Swaps in a minibinder against UPF0235 protein EGYY_09690

A glycine, with no side chain of its own, sat in the middle of the site, at the start of a short loop between two strands. It belonged to the target, UPF0235 protein EGYY_09690 from Eggerthellaceae. All structures and outcomes here were computed from models of the binding interface, and none was measured.

Target sequence: MAADTTYLSVHVTPRAGRDEVAGVKTFPDGEAVCVRVCAPPDGGKANKAVCKLIAEALGIPKSRVNVNAGHTSRRKRLAVECASELVTGWVAALPQA

Starting design, a 67-residue minibinder: SGPIPQELMFQFDDFIRRQQQRQGRKGRATEEQIREYFREFYRRNPELFRVDPEAFLRYFLYDQFYQ

This is the structural model for those sequences.
């Protein structure tokens, strides 16, 4: 039961020029990591690209990052199966977007 | 923790997704469809709105189409 799952709020820009993590921004609904992905917004492709990008940034397998909420929204909550310290440390090192 | 409840954003997104599936629609809901779905979502869940429902919908639409 004690599998480490850390939730990460992201704000996704689809159809971008490249896949990238752009930094952190505060939105009216709270803070989010801003990510850009080349994939289009529909058909689940953006979701897969976002999860892959975050997994690569954290150095963990792609299967450990999944969309938990916001499946059709630019604002998403990701479930990240790793120690919370890894995620919070990574977020703390990101620039302001 | 901003003025717009993030969990409410996710709950409404899930409602839209389920409505699109129920109606056999593919792709992203249009602004008109989202406004129609919101009327029903609010009707079913008025207790969830400690924020002005009109302000919530305005931000939701802005975030989907204009950010």
């Amino acid at each position: 039961m004690a599998a480490d799952t850390t939730y990460l709020s992201v704000h996704v820009t689809p159809r971008a020029g490249r896949d990238e993590v752009a930094g952190v921004k505060t939105f009216p609904d709270g803070e989010a990591v801003c990510v850009r992905v080349c994939a289009p917004p529909d058909g689940g492709k953006a979701n897969k690209a976002v999860c892959k990008l975050i997994a690569e940034a954290l150095g963990i397998p792609k299967s450990r990052v999944n969309v938990n909420a916001g499946h059709t929204s630019r604002r998403k909550r990701l479930a990240v199966e790793c120690a919370s310290e890894l995620v919070t440390g990574w977020v703390a090192a990101l620039p302001q977007a | 923790s901003g003025p717009i409840p993030q969990e409410l954003m996710f709950q409404f997104d899930d409602f839209i997704r389920r409505q699109q599936q129920r109606q056999g629609r593919k792709g992203r809901a249009t602004e008109e469809q989202i406004r129609e779905y919101f009327r029903e979502f609010y009707r079913r869940n008025p207790e969830l709105f400690r924020v002005d429902p009109e302000a919530f919908l305005r931000y939701f639409l802005y975030d989907q189409f204009y950010q």

The binder's first helix lay along target residues A69 to R77, while its N-terminal loop and part of its third helix met the target loop holding P28 and D29. Every swap was made in the binder, on the best design so far.

Variant 1. P3A changed an N-terminal proline that rested on target P28, and R17L changed a first-helix arginine lying against target H71 and T72. Set against the starting design, the variant was indistinguishable in predicted binding and was not kept. A3 formed a backbone hydrogen bond with target P28, and L17 still touched target T72. Neither original side chain seemed essential, although opposing effects could have cancelled.

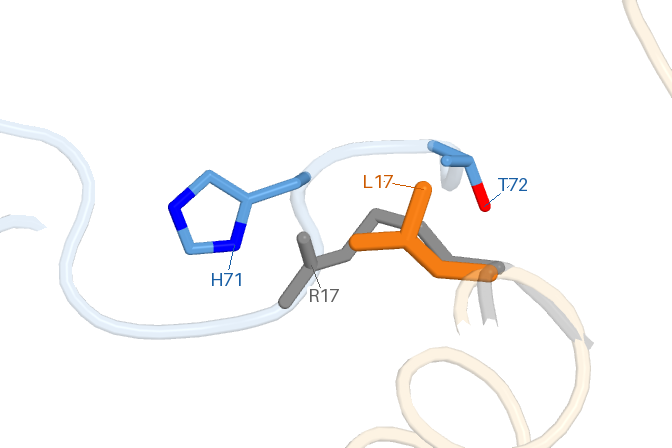
R17L beside target H71 and T72, with the old side chain in gray, the new one in orange and target residues in blue. Each close-up shows one of several predicted models, with close polar atoms joined by dashes; only those that persist from model to model count as bonds in the text.

Variant 2. I4R was paired with F10V. Binder I4 had touched target P28 and D29, bonding to P28 backbone to backbone, while F10, in the first helix, had covered target A69, G70, R75, K76 and R77. Predicted binding suffered badly. The binder could not be placed reliably. Valine may have been too small for that patch, but either swap could have been responsible.

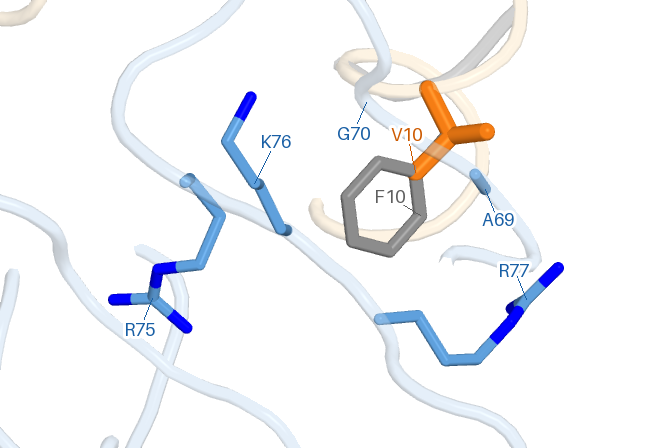
F10V overlaid on the earlier design's pose, with target A69, G70 and R75 to R77.

Variant 3. I4K replaced the isoleucine on target P28 and D29, and R17Y the arginine on target H71 and T72. Together they likely made a looser binder, by prediction. Y17 retained both neighbors, but K4 made no lasting contact, and binder P3 left target P28. Despite a few new contacts elsewhere, release of the N-terminal loop seemed the likelier cause.

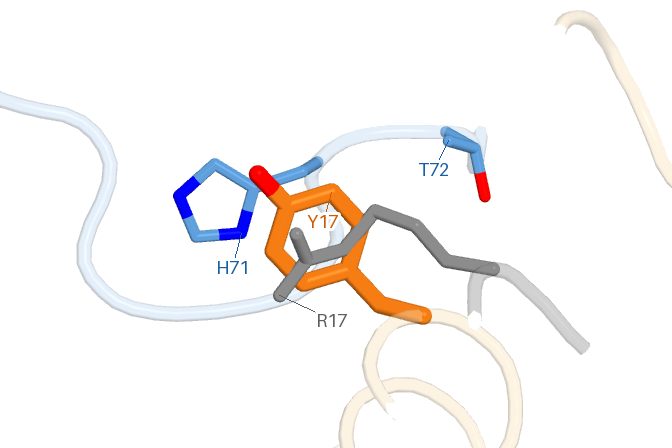
R17Y next to target H71 and T72.

Variant 4. G2I altered a glycine that only grazed target P28, D29 and G30, and F10V removed the ring from target A69, G70 and R75 to R77. The modelled interface was likely far worse than that of the best design so far. No dependable binding arrangement emerged. Suspicion fell on F10V, shared with variant 2, though it had not been isolated.

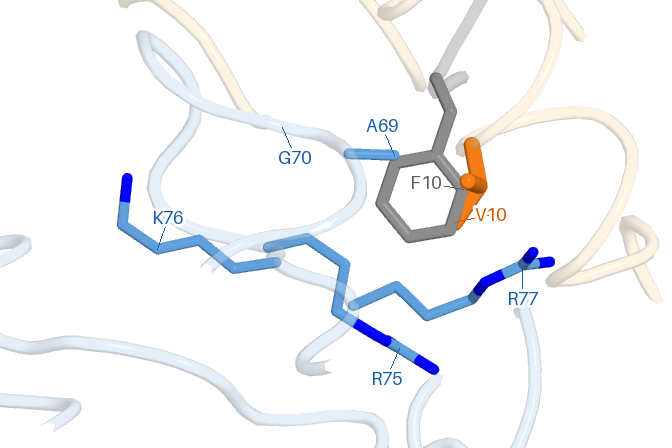
F10V among target A69, G70, R75, K76 and R77.

Variant 5. P3F and F10W enlarged two residues, the proline on target P28 and the phenylalanine on the target patch around G70 and R75. Carrying both, the binder was expected to attach much less firmly. Its position on the target became uncertain. Tryptophan may have been too bulky for the space, although P3F could also have disturbed the binder's loop.

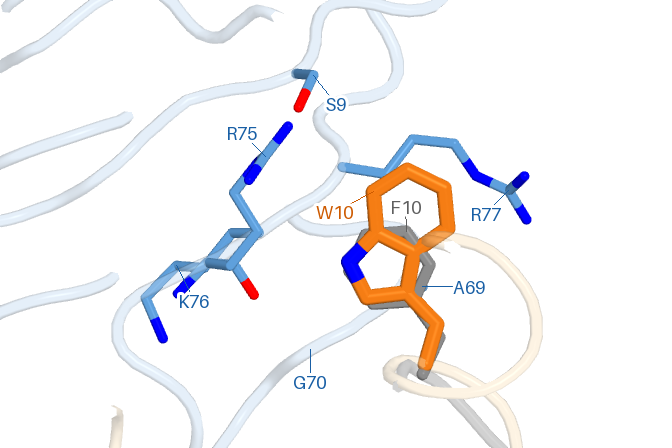
F10W with target S9, A69, G70 and R75 to R77.

Variant 6. L57F and Q64R both fell in the third helix, where L57 had no regular target partner and Q64 leaned on target S73. The computation gave tighter binding, and both swaps were carried forward. R64 hydrogen-bonded to the backbone and side chain of target T72, and binder Q6 came against target R75, while F57 stayed off the interface. Arginine's reach and hydrogen-bond donors plausibly suited the polar loop, though this pair alone could not assign credit.

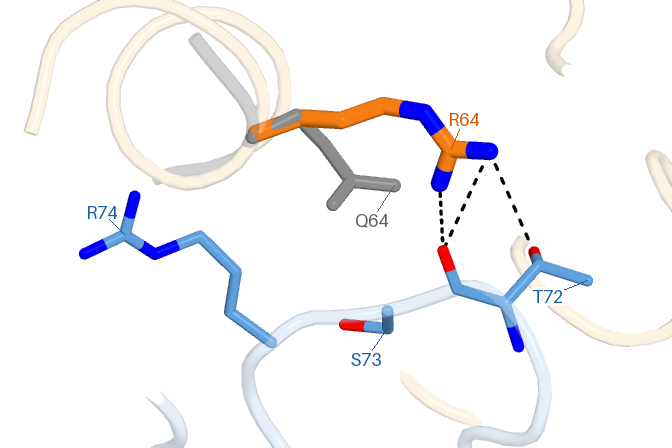
Q64R near target T72, S73 and R74.

Variant 7. M9N replaced a first-helix methionine resting on target D29, and R17W replaced the arginine, here touching target H71. Compared with the best design so far, the variant's predicted binding was far inferior. N9 hydrogen-bonded to target D29 and W17 lay against target H71 and T72, but binder Q6 lost its packing with target D29 and R75. A small polar residue may have substituted poorly for methionine, or tryptophan may have carried its own cost.

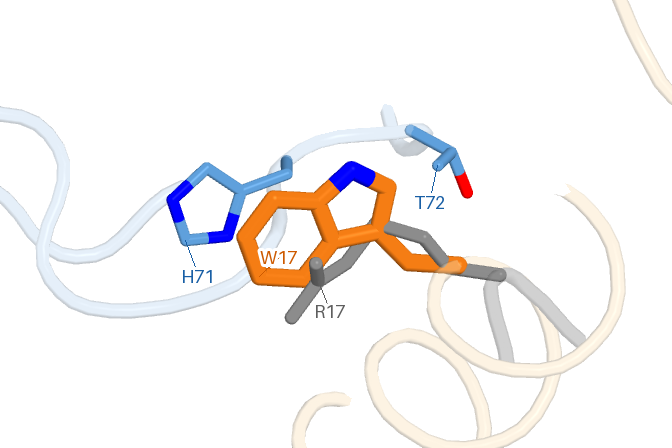
R17W alongside target H71 and T72.

Variant 8. R17Q shortened the residue on target H71, and Y59F removed the hydroxyl of a third-helix tyrosine that sat against target P28 and D29 and hydrogen-bonded to D29. With this pair, modelled binding fell sharply. No trustworthy complex was obtained. Phenylalanine could not donate the bond to the aspartate, a plausible cause given that R17 had been replaced without net loss in variant 1.

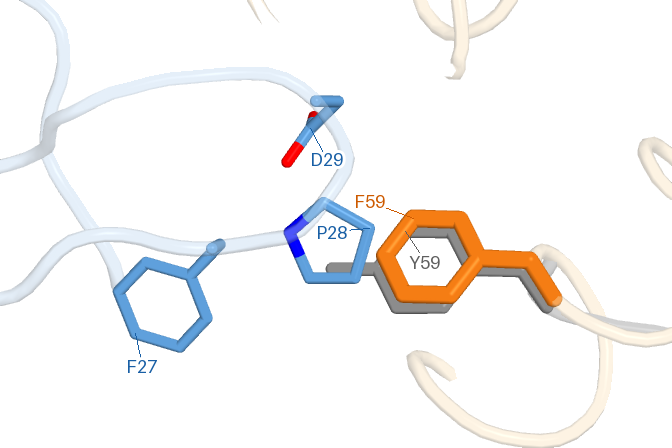
Y59F facing target F27, P28 and D29.

Variant 9. Q33R in the second helix and A55E in the third changed residues that had no consistent contact with the target. They were predicted to make a tighter binder, and both were kept. Neither new side chain engaged the target. Binder R28 settled against target P41, while binder Q6 lost its hydrogen bond to target S9 and its contact with target R75. These shifts did not clearly explain the gain.

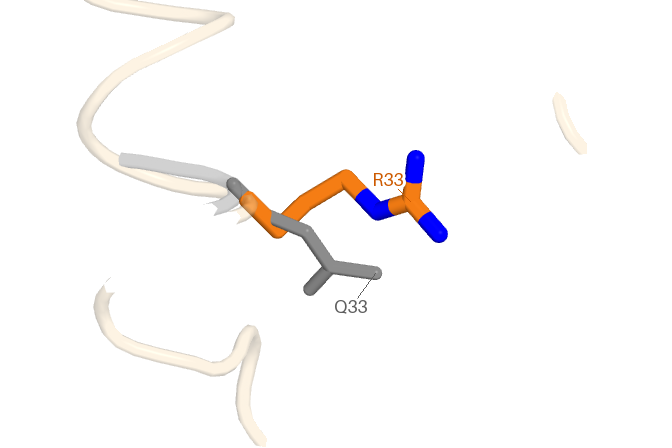
Q33R, with no target residue close enough to be drawn.

Variant 10. R64Q, made alone, reverted the arginine that touched and hydrogen-bonded to target T72. The computed interface was likely worse than that of the best design so far, so R64 stayed. Q64 returned to target S73 without those bonds, and binder R28 lost a contact with target D42. This isolated a benefit of arginine, probably arising from its hold on T72.

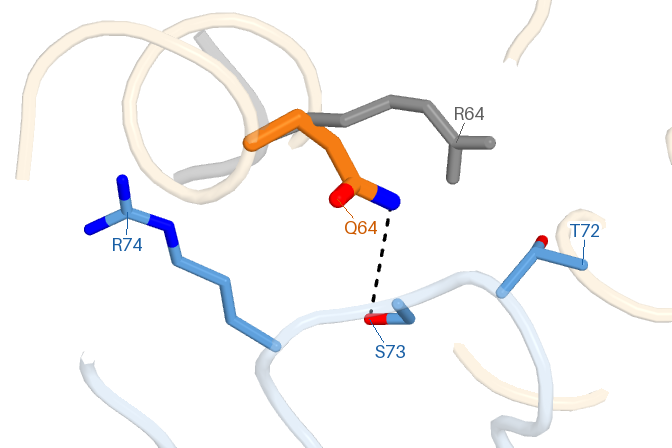
R64Q beside target T72, S73 and R74.

Variant 11. F10T was the only swap, at the ring covering target A69, G70 and R75 to R77. With threonine there, the binder was predicted to hold far less firmly. It found no well-defined place on the target, and here the loss belonged to position 10 alone. A small polar side chain probably could not fill the space over the target's glycine or cover the nonpolar stems of its arginines and lysine.

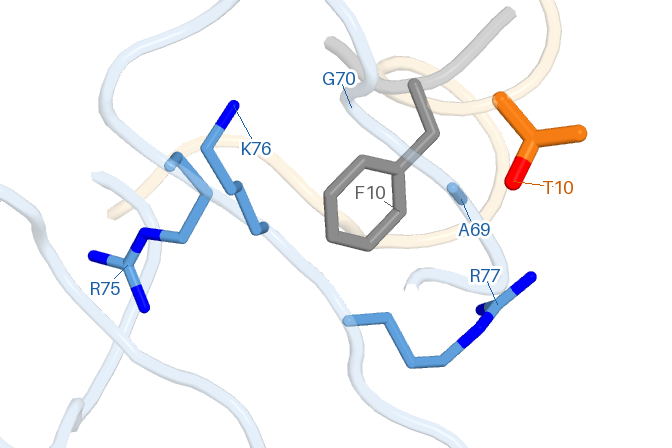
F10T superimposed on the earlier design's pose, with target A69, G70 and R75 to R77.

Variant 12. F10N replaced the same ring over target G70 and its neighbors, while R64Q replaced the arginine bonded to target T72. Much weaker binding was computed. The model was too uncertain for contacts to be read. R64Q had been costly alone, and the larger loss here suggested that asparagine was another poor substitute for phenylalanine.

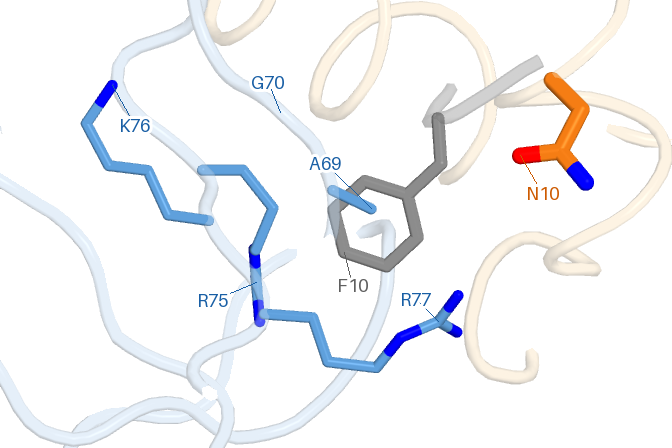
F10N laid onto the earlier design's pose, among target A69, G70 and R75 to R77.

Variant 13. D13E was combined with R64Y. In the first helix, D13 had nestled against target G70, T72 and S73, hydrogen-bonding to the backbone from H71 to S73 and to the T72 side chain; binder R64 had also bonded to T72. Against the best design so far, predicted binding proved greatly inferior. E13 kept only the bonds to target T72, Y64 merely brushed it, and binder R28 left target P41 and D42. Glutamate seemed too long for the loop, though losing the arginine probably contributed.

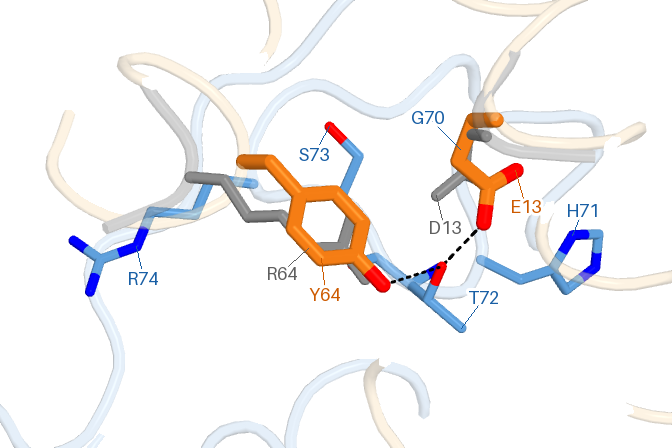
D13E and R64Y along target G70 to R74.

Variant 14. Q6Y changed a first-helix glutamine bonded to the backbone of target D29, and R64H changed the arginine on target T72. Binding suffered heavily in the prediction. No reliable placement remained to show why. Tyrosine may have crowded its surroundings, and histidine may have lacked the reach of arginine.

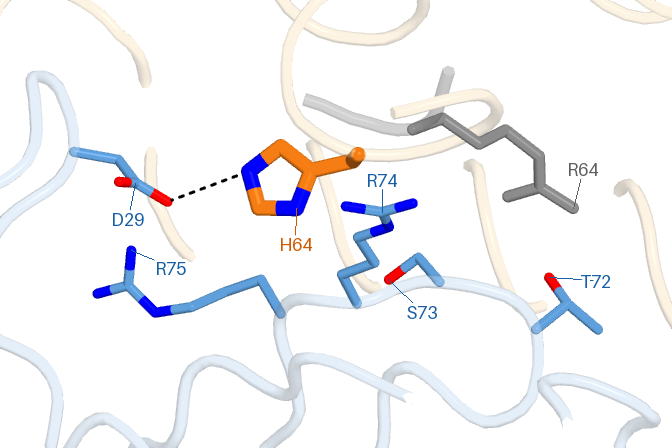
R64H, shown with target D29 and T72 to R75.

Variant 15. D13E lengthened the aspartate bonded along target H71 to S73, and R17Y replaced the arginine on target H71 and T72. The pair made what was expected to be a far looser binder. E13 touched target G70 and bonded to S73 but lost all the backbone bonds. Y17 retained only target H71, and binder F10 slipped off target G70. As in variant 13, an extra methylene appeared to spoil the fit despite the unchanged charge, although D13E was not tested alone.

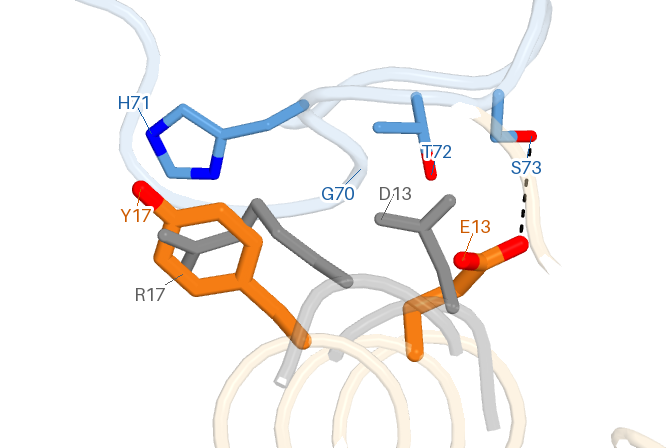
D13E and R17Y against target G70 to S73.

Variant 16. Q67W replaced the C-terminal glutamine, by then only skimming target R74. The predicted interface was likely poorer than that of the best design so far. W67 lay against target H11, K25 and F27, and its backbone bonded to target R74, while binder R28 lost target D42. The added contacts did not account for the decline.

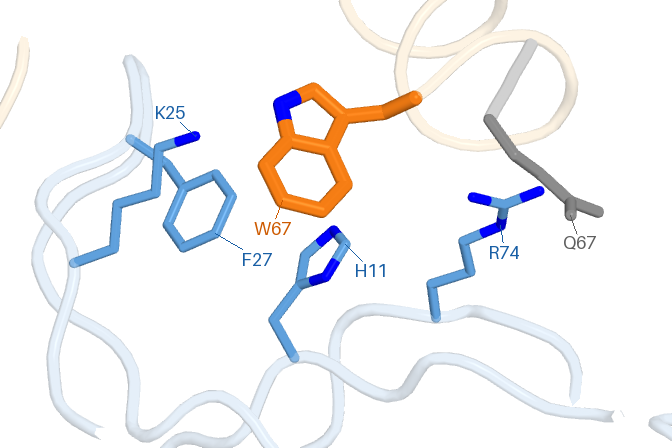
Q67W with target H11, K25, F27 and R74.

Variant 17. F10V and D13S shrank both the ring on the target patch around G70 and the aspartate bonded along target H71 to S73. Bearing these swaps, the binder was expected to attach far more weakly. It could not be positioned with confidence. Presumably valine covered too little surface and serine could not match a carboxylate's bonding, but their shares were inseparable.

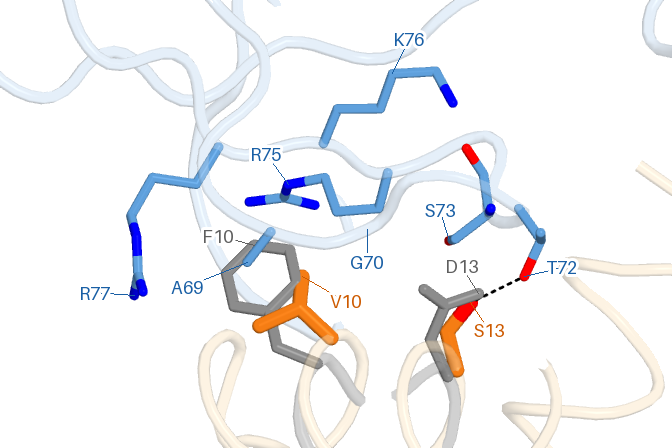
D13S and F10V with target A69, G70, T72, S73 and R75 to R77.

Variant 18. Q6E, made alone, put a negative charge on the residue bonded to the backbone of target D29. Much tighter binding was computed, and the swap was kept. E6 gave up that bond, hydrogen-bonded to target S9, and lay against target R75 in a salt bridge. Binder D13 and R64 each gained a hydrogen bond to target S73. Glutamate, nearly the same shape as glutamine, probably helped by complementing the arginine's positive charge.

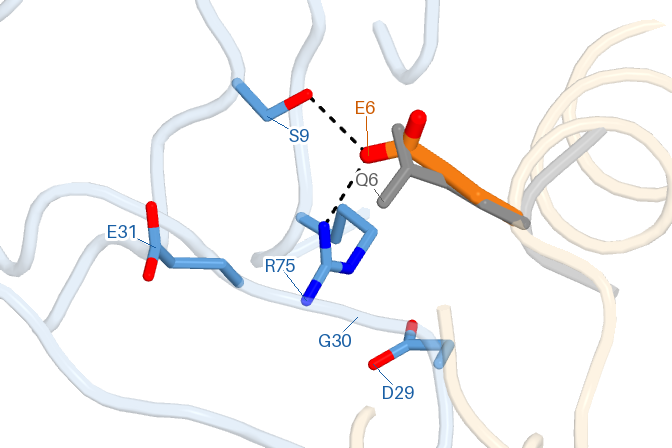
Q6E among target S9, D29, G30, E31 and R75.

Variant 18 was the best design overall, carrying Q6E, Q33R, A55E, L57F and Q64R. Its interface was modelled with confidence, and its predicted binding was far better than that of the starting design.

Final design: SGPIPEELMFQFDDFIRRQQQRQGRKGRATEERIREYFREFYRRNPELFRVDPEEFFRYFLYDRFYQ

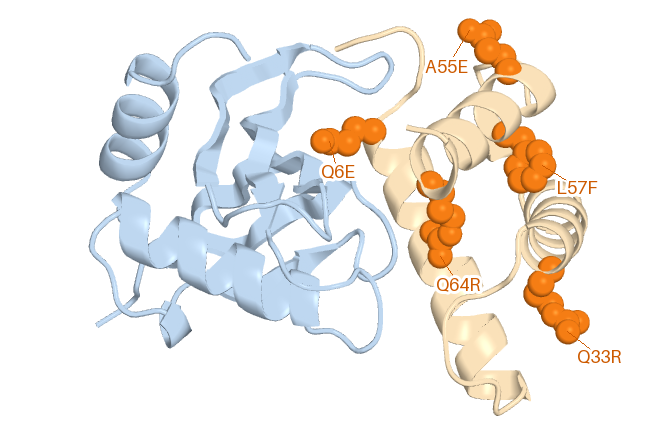
The whole final complex, with the target in pale blue, the binder in pale orange and side chains that differ from the start as orange spheres.

The predictions favored a first helix with phenylalanine at position 10, spread over target A69, G70 and R75 to R77, and acidic residues around it. Glutamate at 6 paired with target R75 and S9, and the short aspartate at 13 fitted the backbone of target H71 to S73. Binder E7 formed a salt bridge with target R77 but was never varied. From the third helix, arginine at 64 was favored for bonding to target T72 and S73.

At target P28 and D29, the favored designs retained nonpolar I4 and M9 and the hydrogen-bonding Y59, although each was changed only alongside another swap. Binder positions 3 and 17 seemed to tolerate alanine and leucine. R33 and E55 helped as a pair for unclear reasons, and the value of F57 remained unknown.

The predictions argued against small or polar residues at binder position 10, a return to glutamine at 64, and tryptophan at 67. With less certainty, because the swaps were paired, they also disfavored tryptophan at 10, glutamate or serine at 13, a positive charge at 4, and aromatic rings at 6 or 64.